Biochemist: This site on a SnoaL-like domain-containing protein from Pseudomonadota sets greasy strand side chains beside polar and charged ones. How does a small helical binder cover the first kind while satisfying the second?

The target sequence is: MQYQTTLGRDELVDLALNKYFANVDAKNLDAVLDCFHDNAMITVQTAFTTHVGREGIKRMFVDFMESYETIIHRDFTCTIDEKNGRIAASFTAELKDHDGNTILLENTNFWRIRGDKFQEVYIYMSGANPLV

The 92-residue binder starts as: GMKELYEYLLKSIAKAIKGNARDKLEDLEYIVDFMARQKGPEDTFWKDVLEELEKLDENEELSEEEIKKALKKIGEAVQEEYEKWLEEERRR

Folding the sequences together gives this model.
Amino acid sequence: MQYQTTLGRDELVDLALNKYFANVDAKNLDAVLDCFHDNAMITVQTAFTTHVGREGIKRMFVDFMESYETIIHRDFTCTIDEKNGRIAASFTAELKDHDGNTILLENTNFWRIRGDKFQEVYIYMSGANPLV
Amino acid sequence: GMKELYEYLLKSIAKAIKGNARDKLEDLEYIVDFMARQKGPEDTFWKDVLEELEKLDENEELSEEEIKKALKKIGEAVQEEYEKWLEEERRR
Repeated sequence: MQYQTTLGRDELVDLALNKYFANVDAKNLDAVLDCFHDNAMITVQTAFTTHVGREGIKRMFVDFMESYETIIHRDFTCTIDEKNGRIAASFTAELKDHDGNTILLENTNFWRIRGDKFQEVYIYMSGANPLV
Repeated sequence: GMKELYEYLLKSIAKAIKGNARDKLEDLEYIVDFMARQKGPEDTFWKDVLEELEKLDENEELSEEEIKKALKKIGEAVQEEYEKWLEEERRR
């Protein structure tokens, strides 16, 4: 289905990088969940793993935020389709687990926005999926 | 995963049948559209379900009872498709 967004270019970037990723890194669960429609989907395409609805997405983020001491998303390159409400970003995900090991992933996300919230997020990872 | 997606859709259909069915049609369309995209271009079942939901949504003359009756049939078809998928997954 074609999704309609109410957001302009700068607001789309702000949604993906600030309202979403900065709050993921800060482990602000409520702020992260506010980015999603109740029936939204996250799918890690490289791992064939889908997180269903805001409740499934919540379960995933609770696990992710508990599993890592430090979560950093950095070095973003964004491409925006403002008219259709699409965002693509490549970035580095830097994770430190509780044993002190550092994991580096080179990831790409593709977001489909309806109104001012995510309807679907497609994630492509260079390594093993930490979003289980 | 796909199991969770099937179960989420079936629960959503059941909620629509118990509540305000017309108000939930668009939400069901988004879920089924995602399912169709996950199944790929050769799948016709989910595309047909999406078309049925869109027709229900577009027909403003349908009563709540008529919409709920159609959703019960869709729910039965989805349940059968889920059972087929579960059987196929056991064989992999």

Structural biologist: It lays its first two helices against those strands and the neighbouring loops. All structures and effects on binding here are a prediction model's presumably reasonable guesses, not measurements. Each design makes swaps in the running best, initially the starting binder.

Biochemist: What about Tyr8Phe, Lys15Glu and Lys55Glu?

Structural biologist: Tyr8, on helix 1, rests against target Asn39, Met41, Val52 and Gly53; neither lysine has a steady partner. The modelled interface holds level, so the start stays. Phe8 keeps those contacts, suggesting the hydroxyl is dispensable.

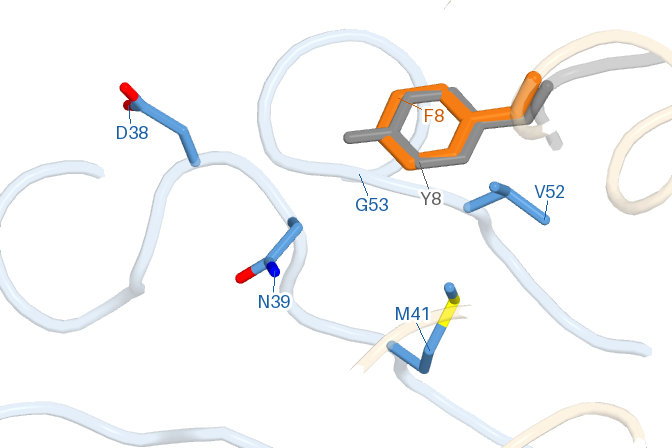
Tyr8Phe beside target Asn39, Met41 and Val52, with the old side chain gray, the new orange and target residues blue. In every panel, a dashed line is a polar contact in that particular model; the discussion ignores those that don't recur across predictions.

Biochemist: And Glu29Lys, Phe34Tyr and Gln38Asp, all on helix 2?

Structural biologist: Glu29 touches target Met1. Phe34 lies on target Met41, Thr43, Thr50 and Glu120, while Gln38 grazes Thr43, Gln45, Thr50 and Tyr122 there. The modelled interface deteriorates sharply, leaving no reliable placement. Burying a hydroxyl at 34 may be costly, but no swap is isolated.

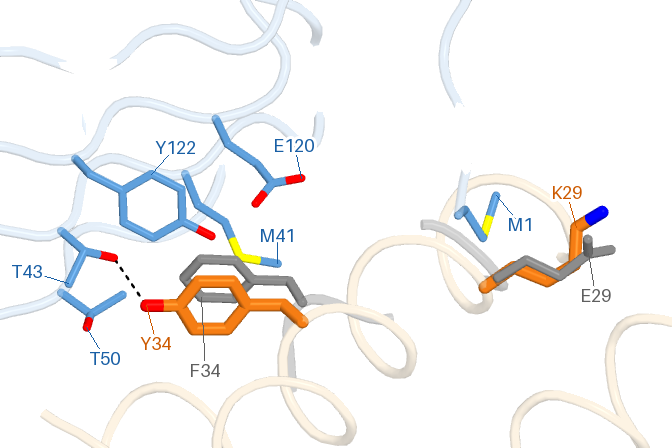
Phe34Tyr and Glu29Lys near target Met1, Met41 and Glu120.

Biochemist: Leu5Tyr, Phe34Leu and Arg37Val?

Structural biologist: Leu5 covers target Met41 and Val52. Arg37, though near target Arg112, forms a salt bridge with its Glu120 and a hydrogen bond with its Tyr122. With Phe34 also replaced, the modelled interface deteriorates badly. Docking becomes uncertain, perhaps because packing and charge pairing are disturbed together.

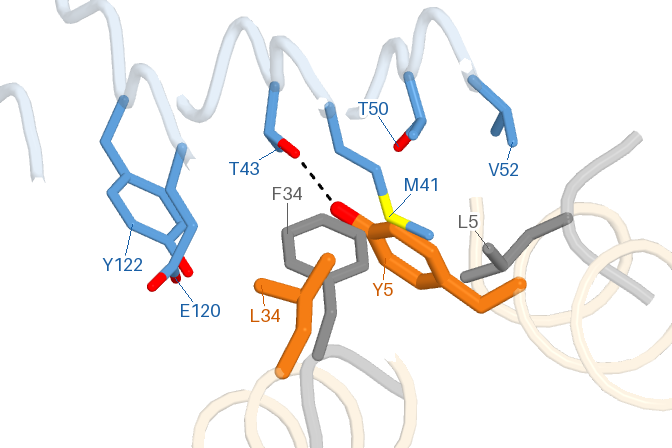
Phe34Leu and Leu5Tyr near target Met41 and Val52.

Biochemist: Suppose Phe34Tyr comes with Tyr8Asp and Glu29Gln.

Structural biologist: Both original rings touch target Met41, and Glu29 meets its Met1. Again there is a large deterioration in the modelled interface, with no dependable arrangement. Aspartate probably suits that greasy patch poorly.

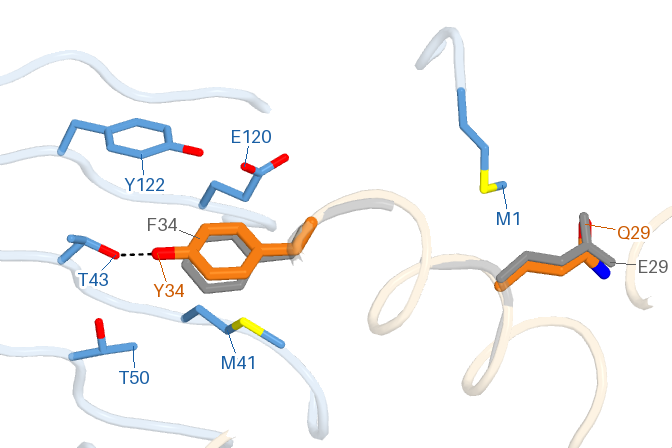
Phe34Tyr and Glu29Gln near target Met1 and Met41.

Biochemist: What of Tyr8Glu, Glu29Asp and Gln38Glu?

Structural biologist: These replace the ring over target Val52, a contact with its Met1 and a marginal glutamine. The modelled interface deteriorates severely. The binder's position is unresolved; burying charge at 8 is a plausible cause.

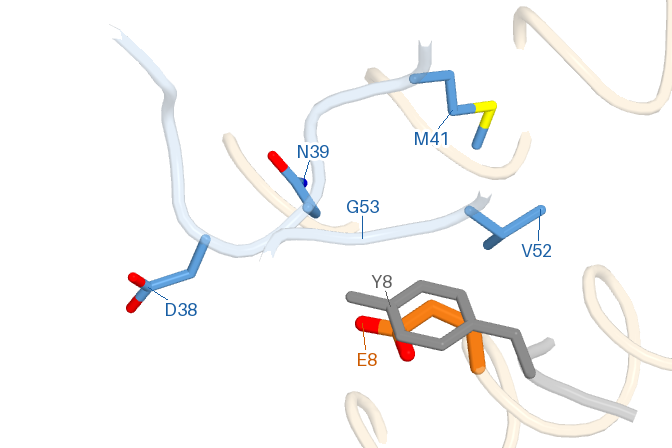
Tyr8Glu near target Met41 and Val52.

Biochemist: Gln38Glu with Lys55Glu and Lys73Arg?

Structural biologist: Only Gln38 reaches the target, and lightly. The modelled interface deteriorates. None of the replacements makes steady contact, so the contacts offer little explanation.

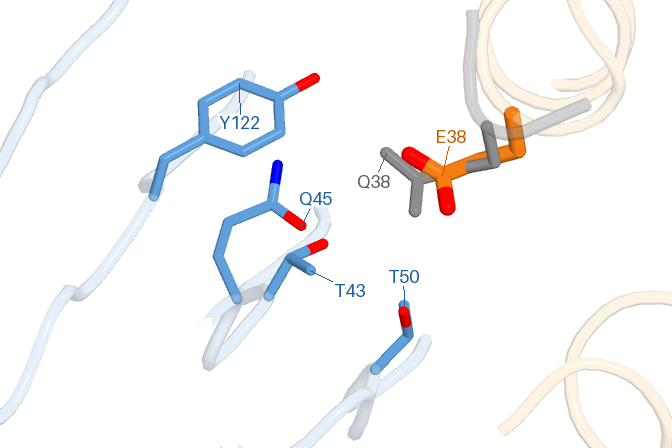
Gln38Glu near target Thr43, Gln45, Thr50 and Tyr122.

Biochemist: How do Tyr8Phe, Ile31Met and Lys55Glu fare?

Structural biologist: Tyr8 and Ile31 share target Met41; Lys55 has no partner. Here the modelled interface deteriorates. Met31 shifts to target Asn39, and Phe8 also loses Met41. The other two swaps were tolerated earlier, alongside Lys15Glu, so suspicion falls on Met31.

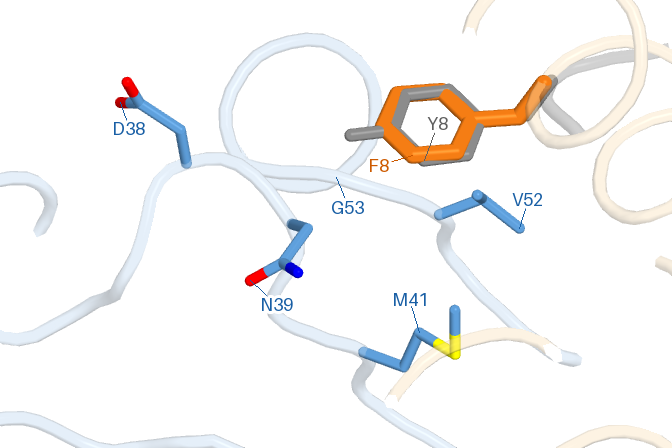
Tyr8Phe near target Asn39, Met41 and Gly53.

Biochemist: Leu5Tyr, Asp27Leu and Phe34Ser?

Structural biologist: Leu5 and Phe34 cover target Met41, while Asp27 brushes its Asn39. The modelled interface deteriorates greatly, and no convincing complex emerges. Serine presumably cannot fill the ring's space, and tyrosine may crowd position 5.

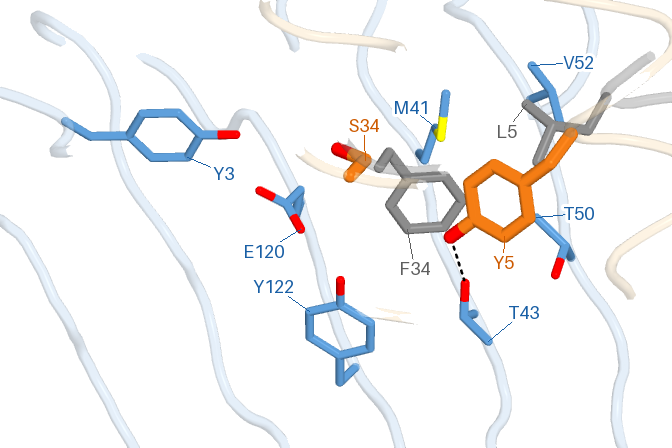
Phe34Ser and Leu5Tyr near target Met41, Thr50 and Val52.

Biochemist: Take Tyr30Phe, Asp33Phe and Arg37Leu.

Structural biologist: Tyr30 nestles against target Met1, Tyr3, Arg114 and Gln119. Asp33 hydrogen-bonds to the target's Met1 backbone, close to its like-charged Glu120, Arg37's partner. A steep deterioration of the modelled interface follows. Placement is doubtful, plausibly because all three swaps strip polar groups from a polar region.

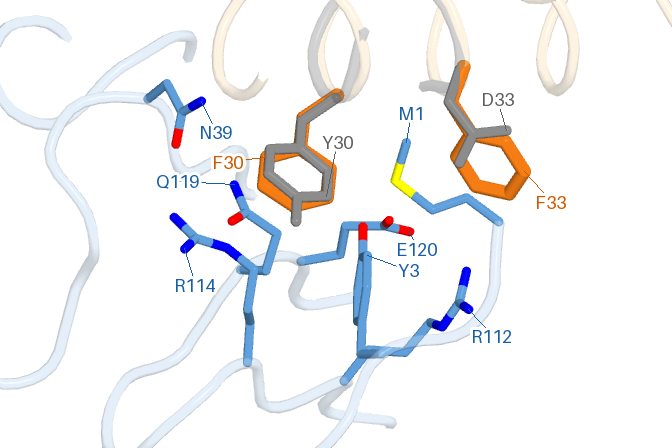
Tyr30Phe and Asp33Phe near target Met1, Tyr3 and Glu120.

Biochemist: Tyr8Ile, Asn20Asp and Gln38Glu?

Structural biologist: Tyr8 spans the patch around target Val52, Gln38 is peripheral, and Asn20 sits in a loop without steady contact. The modelled interface deteriorates heavily, with no trustworthy docking. Branched isoleucine may be a poor substitute for a flat ring, though Glu38 could contribute.

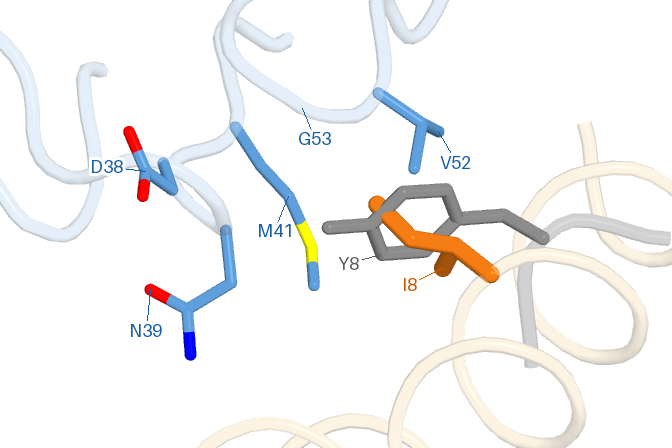
Tyr8Ile near target Asn39, Met41 and Val52.

Biochemist: And Tyr30Leu, Asp33Glu and Phe34Leu?

Structural biologist: Tyr30 and Asp33 hold target Met1, and Phe34 its Met41. The modelled interface deteriorates drastically. The binder finds no clear seat, perhaps because leucines cover less surface than rings.

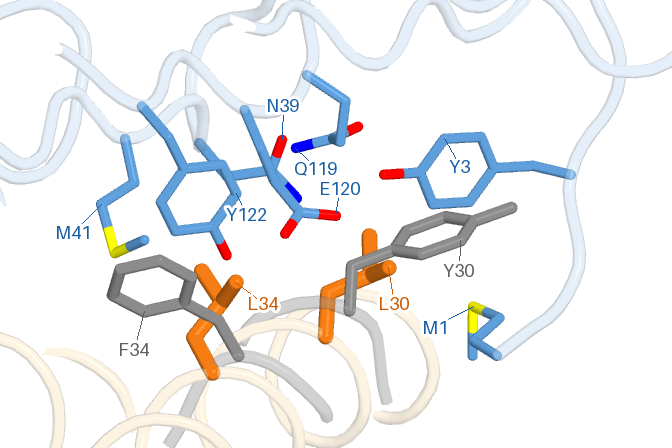
Tyr30Leu and Phe34Leu near target Met1, Tyr3 and Met41.

Biochemist: What happens with Tyr8Phe, Ile31Thr and Gln38Lys?

Structural biologist: Tyr8 and Ile31 lean on target Met41, and Gln38 skims its Thr50. The modelled interface improves, making this the running best. Phe8 preserves the ring's contacts, Thr31 only grazes the target, and Lys38 hydrogen-bonds to target Thr50. Binder Asp27 also gains a salt bridge to target Arg114. These polar links may explain the gain, but the swaps share the credit.

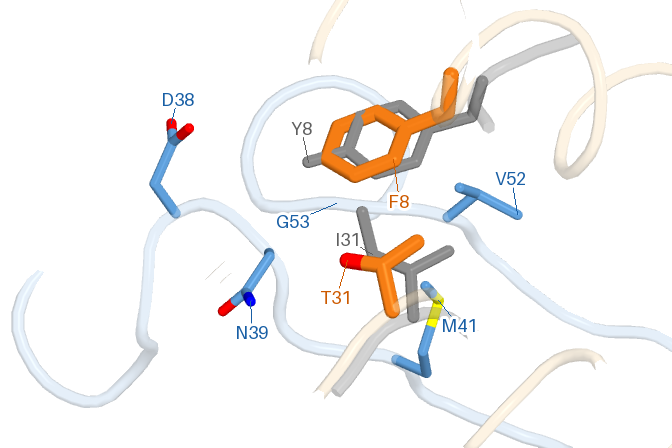
Tyr8Phe and Ile31Thr near target Asn39 and Met41.

Biochemist: From there, Asp33Asn, Trp46Leu and Glu60Pro?

Structural biologist: Asp33 touches target Met1 near its Glu120; Trp46 in helix 3 and Glu60 in a loop have no steady partners. The modelled interface improves again, and all three swaps join the running best. Asn33 keeps the Met1 contact without the like charge. Binder Glu26 now pairs with target Arg114 and Thr31 hydrogen-bonds to target Asn39, while Glu29 loosens from Met1. Relieved repulsion could help, as could subtle changes in the binder's fold.

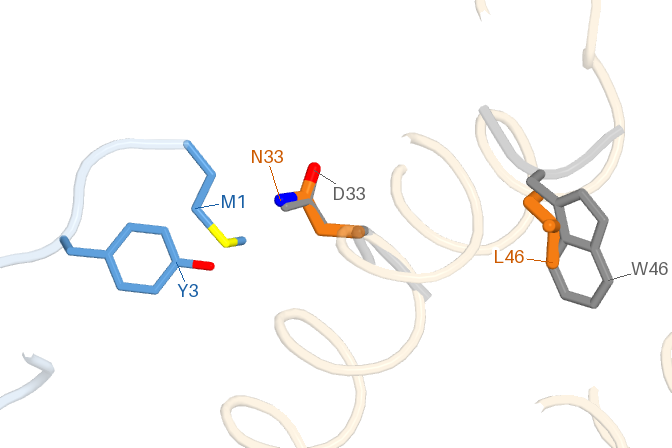
Asp33Asn and Trp46Leu, with target Met1 and Tyr3.

Biochemist: Glu4Gly, Leu5Met and Leu50Asp?

Structural biologist: Glu4 and Leu5 sit on target Val52, Leu5 also on its Met41, and binder Leu50 brushes target Met1. The modelled interface deteriorates. Gly4 scarcely reaches Val52, Met5 loses Met41 and Asp50 has no steady contact. Thinner packing is a likely reason, and glycine can also destabilize a helix.

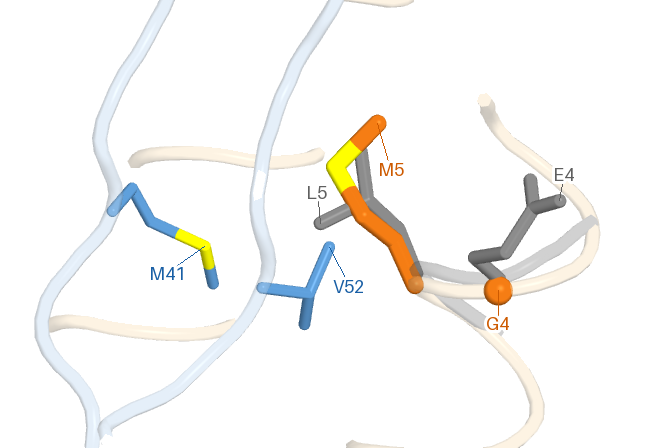
Leu5Met and Glu4Gly near target Met41 and Val52.

Biochemist: Tyr30Ala, Thr31Gln and Asn33Phe?

Structural biologist: Besides its packing, Tyr30 now hydrogen-bonds to the target's Gln2 backbone. Thr31 bonds to target Asn39, and Asn33 touches its Met1. The modelled interface deteriorates markedly. Ala30 retains only target Tyr3 and Gln119, Gln31 meets Asn39 without bonding, and Phe33 stays on Met1. The lost ring and hydrogen bonds probably outweigh new packing by binder Glu26 and Glu29.

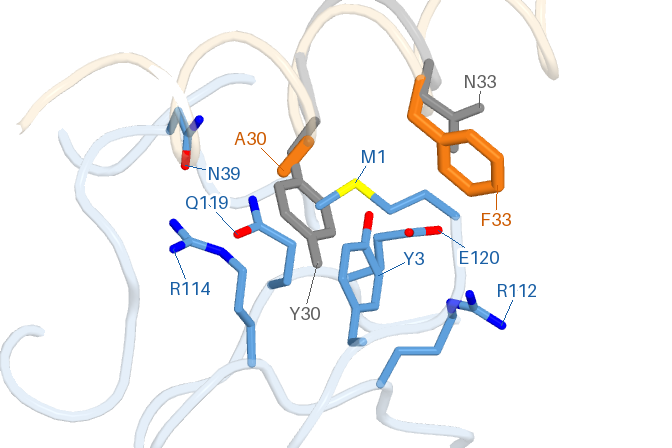
Tyr30Ala and Asn33Phe near target Met1, Tyr3 and Gln119.

Biochemist: Asp23Glu, Lys38Glu and Lys72Glu?

Structural biologist: Only Lys38 has a steady partner, through its hydrogen bond to target Thr50. The modelled interface is essentially unchanged, and the running best stands. Glu38 merely grazes Thr50, so that bond seems dispensable here.

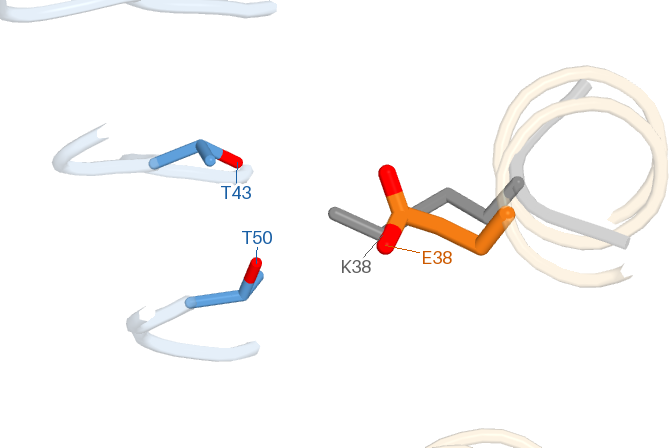
Lys38Glu near target Thr43 and Thr50.

Biochemist: Asp23Glu with Asn33Asp and Lys73Arg?

Structural biologist: Asn33 meets target Met1; the others lack steady contacts. The modelled interface neither improves nor deteriorates appreciably, so nothing is kept. Asp33 again lies near target Glu120, and binder Glu29 regains Met1. Relieved repulsion alone therefore seems unlikely to explain the earlier gain.

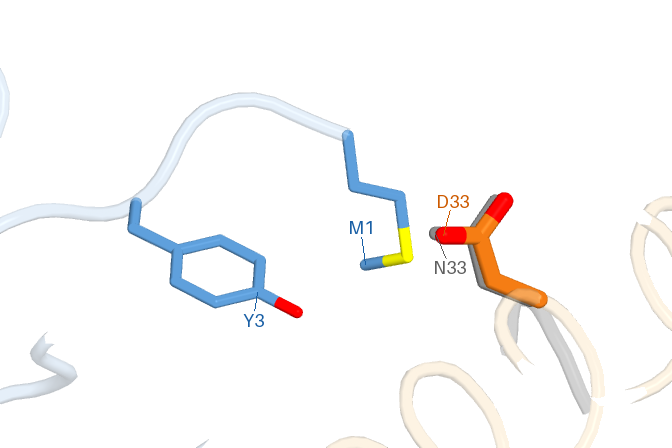
Asn33Asp near target Met1 and Tyr3.

Biochemist: And Asn33Asp with Thr31Ile and Ala77Glu?

Structural biologist: Asn33 touches target Met1, Thr31 bonds to its Asn39, and Ala77 on helix 4 has no partner. This time the modelled interface deteriorates. Ile31 touches Asn39 but has no hydroxyl to offer. Since Asp33 was just tolerated, the lost bond is the likelier cause, though Glu77 is not excluded.

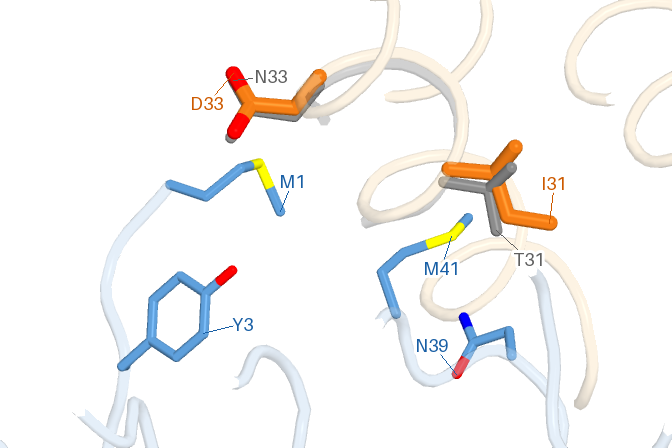
Asn33Asp and Thr31Ile near target Met1, Asn39 and Met41.

Biochemist: Glu29Thr, Phe34Ala and Leu50Ile?

Structural biologist: Phe34 covers target Met41, Thr50 and Glu120, while Glu29 and Leu50 just brush its Met1. The modelled interface deteriorates substantially. Thr29 settles on Met1 and Ile50 has no steady contact, but Ala34 loses target Thr50. Binder Phe8 also leaves Met41, and Glu26 loses its salt bridge, suggesting that the ring at 34 seats both helices.

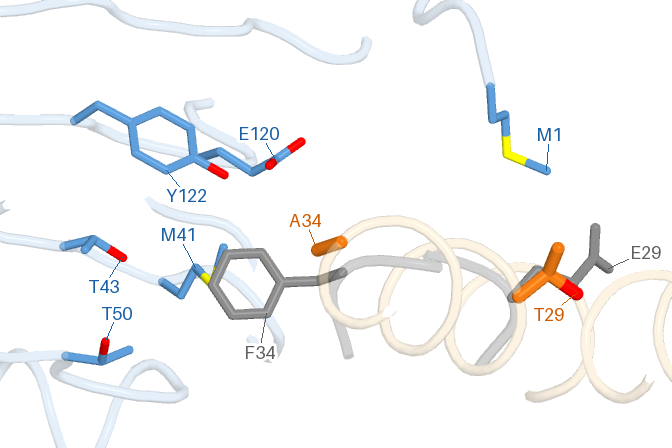
Phe34Ala and Glu29Thr near target Met1, Met41 and Thr50.

Biochemist: Which design is best overall?

Structural biologist: The one carrying Tyr8Phe, Ile31Thr, Asp33Asn, Gln38Lys, Trp46Leu and Glu60Pro. Its modelled interface is confidently predicted and far better than the start's.

Its sequence is: GMKELYEFLLKSIAKAIKGNARDKLEDLEYTVNFMARKKGPEDTFLKDVLEELEKLDENPELSEEEIKKALKKIGEAVQEEYEKWLEEERRR

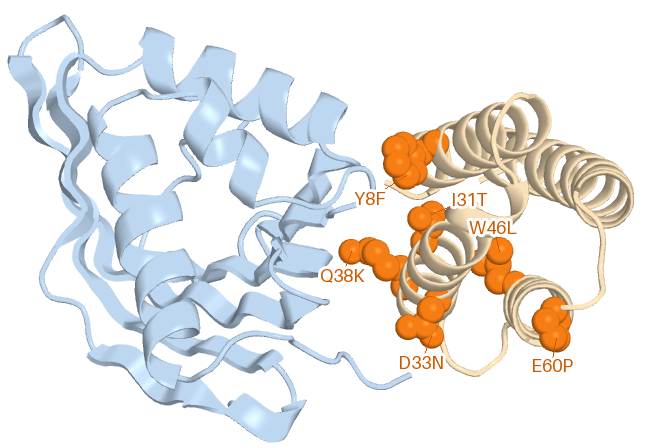
The final complex, with the target pale blue, the binder pale orange and side chains differing from the start as orange spheres.

Biochemist: So what does this target want from a binder?

Structural biologist: The predictions favor a hydrophobic centre over target Met41 and Val52, built from binder Leu5, an aromatic ring at 8 and Phe34, with Tyr30 against the target's N-terminus. Around it they favor Thr31 bonding to target Asn39, acids at 26 and 27 facing target Arg114, and Arg37 reaching target Glu120 and Tyr122. Position 33 accepts asparagine or aspartate, and 38 tolerates either charge in the improved binder. They disfavor acids or isoleucine at 8, methionine or isoleucine instead of Thr31, and replacing Leu5, Tyr30, Phe34 or Arg37. Because swaps always come in groups, each single-position preference remains an inference.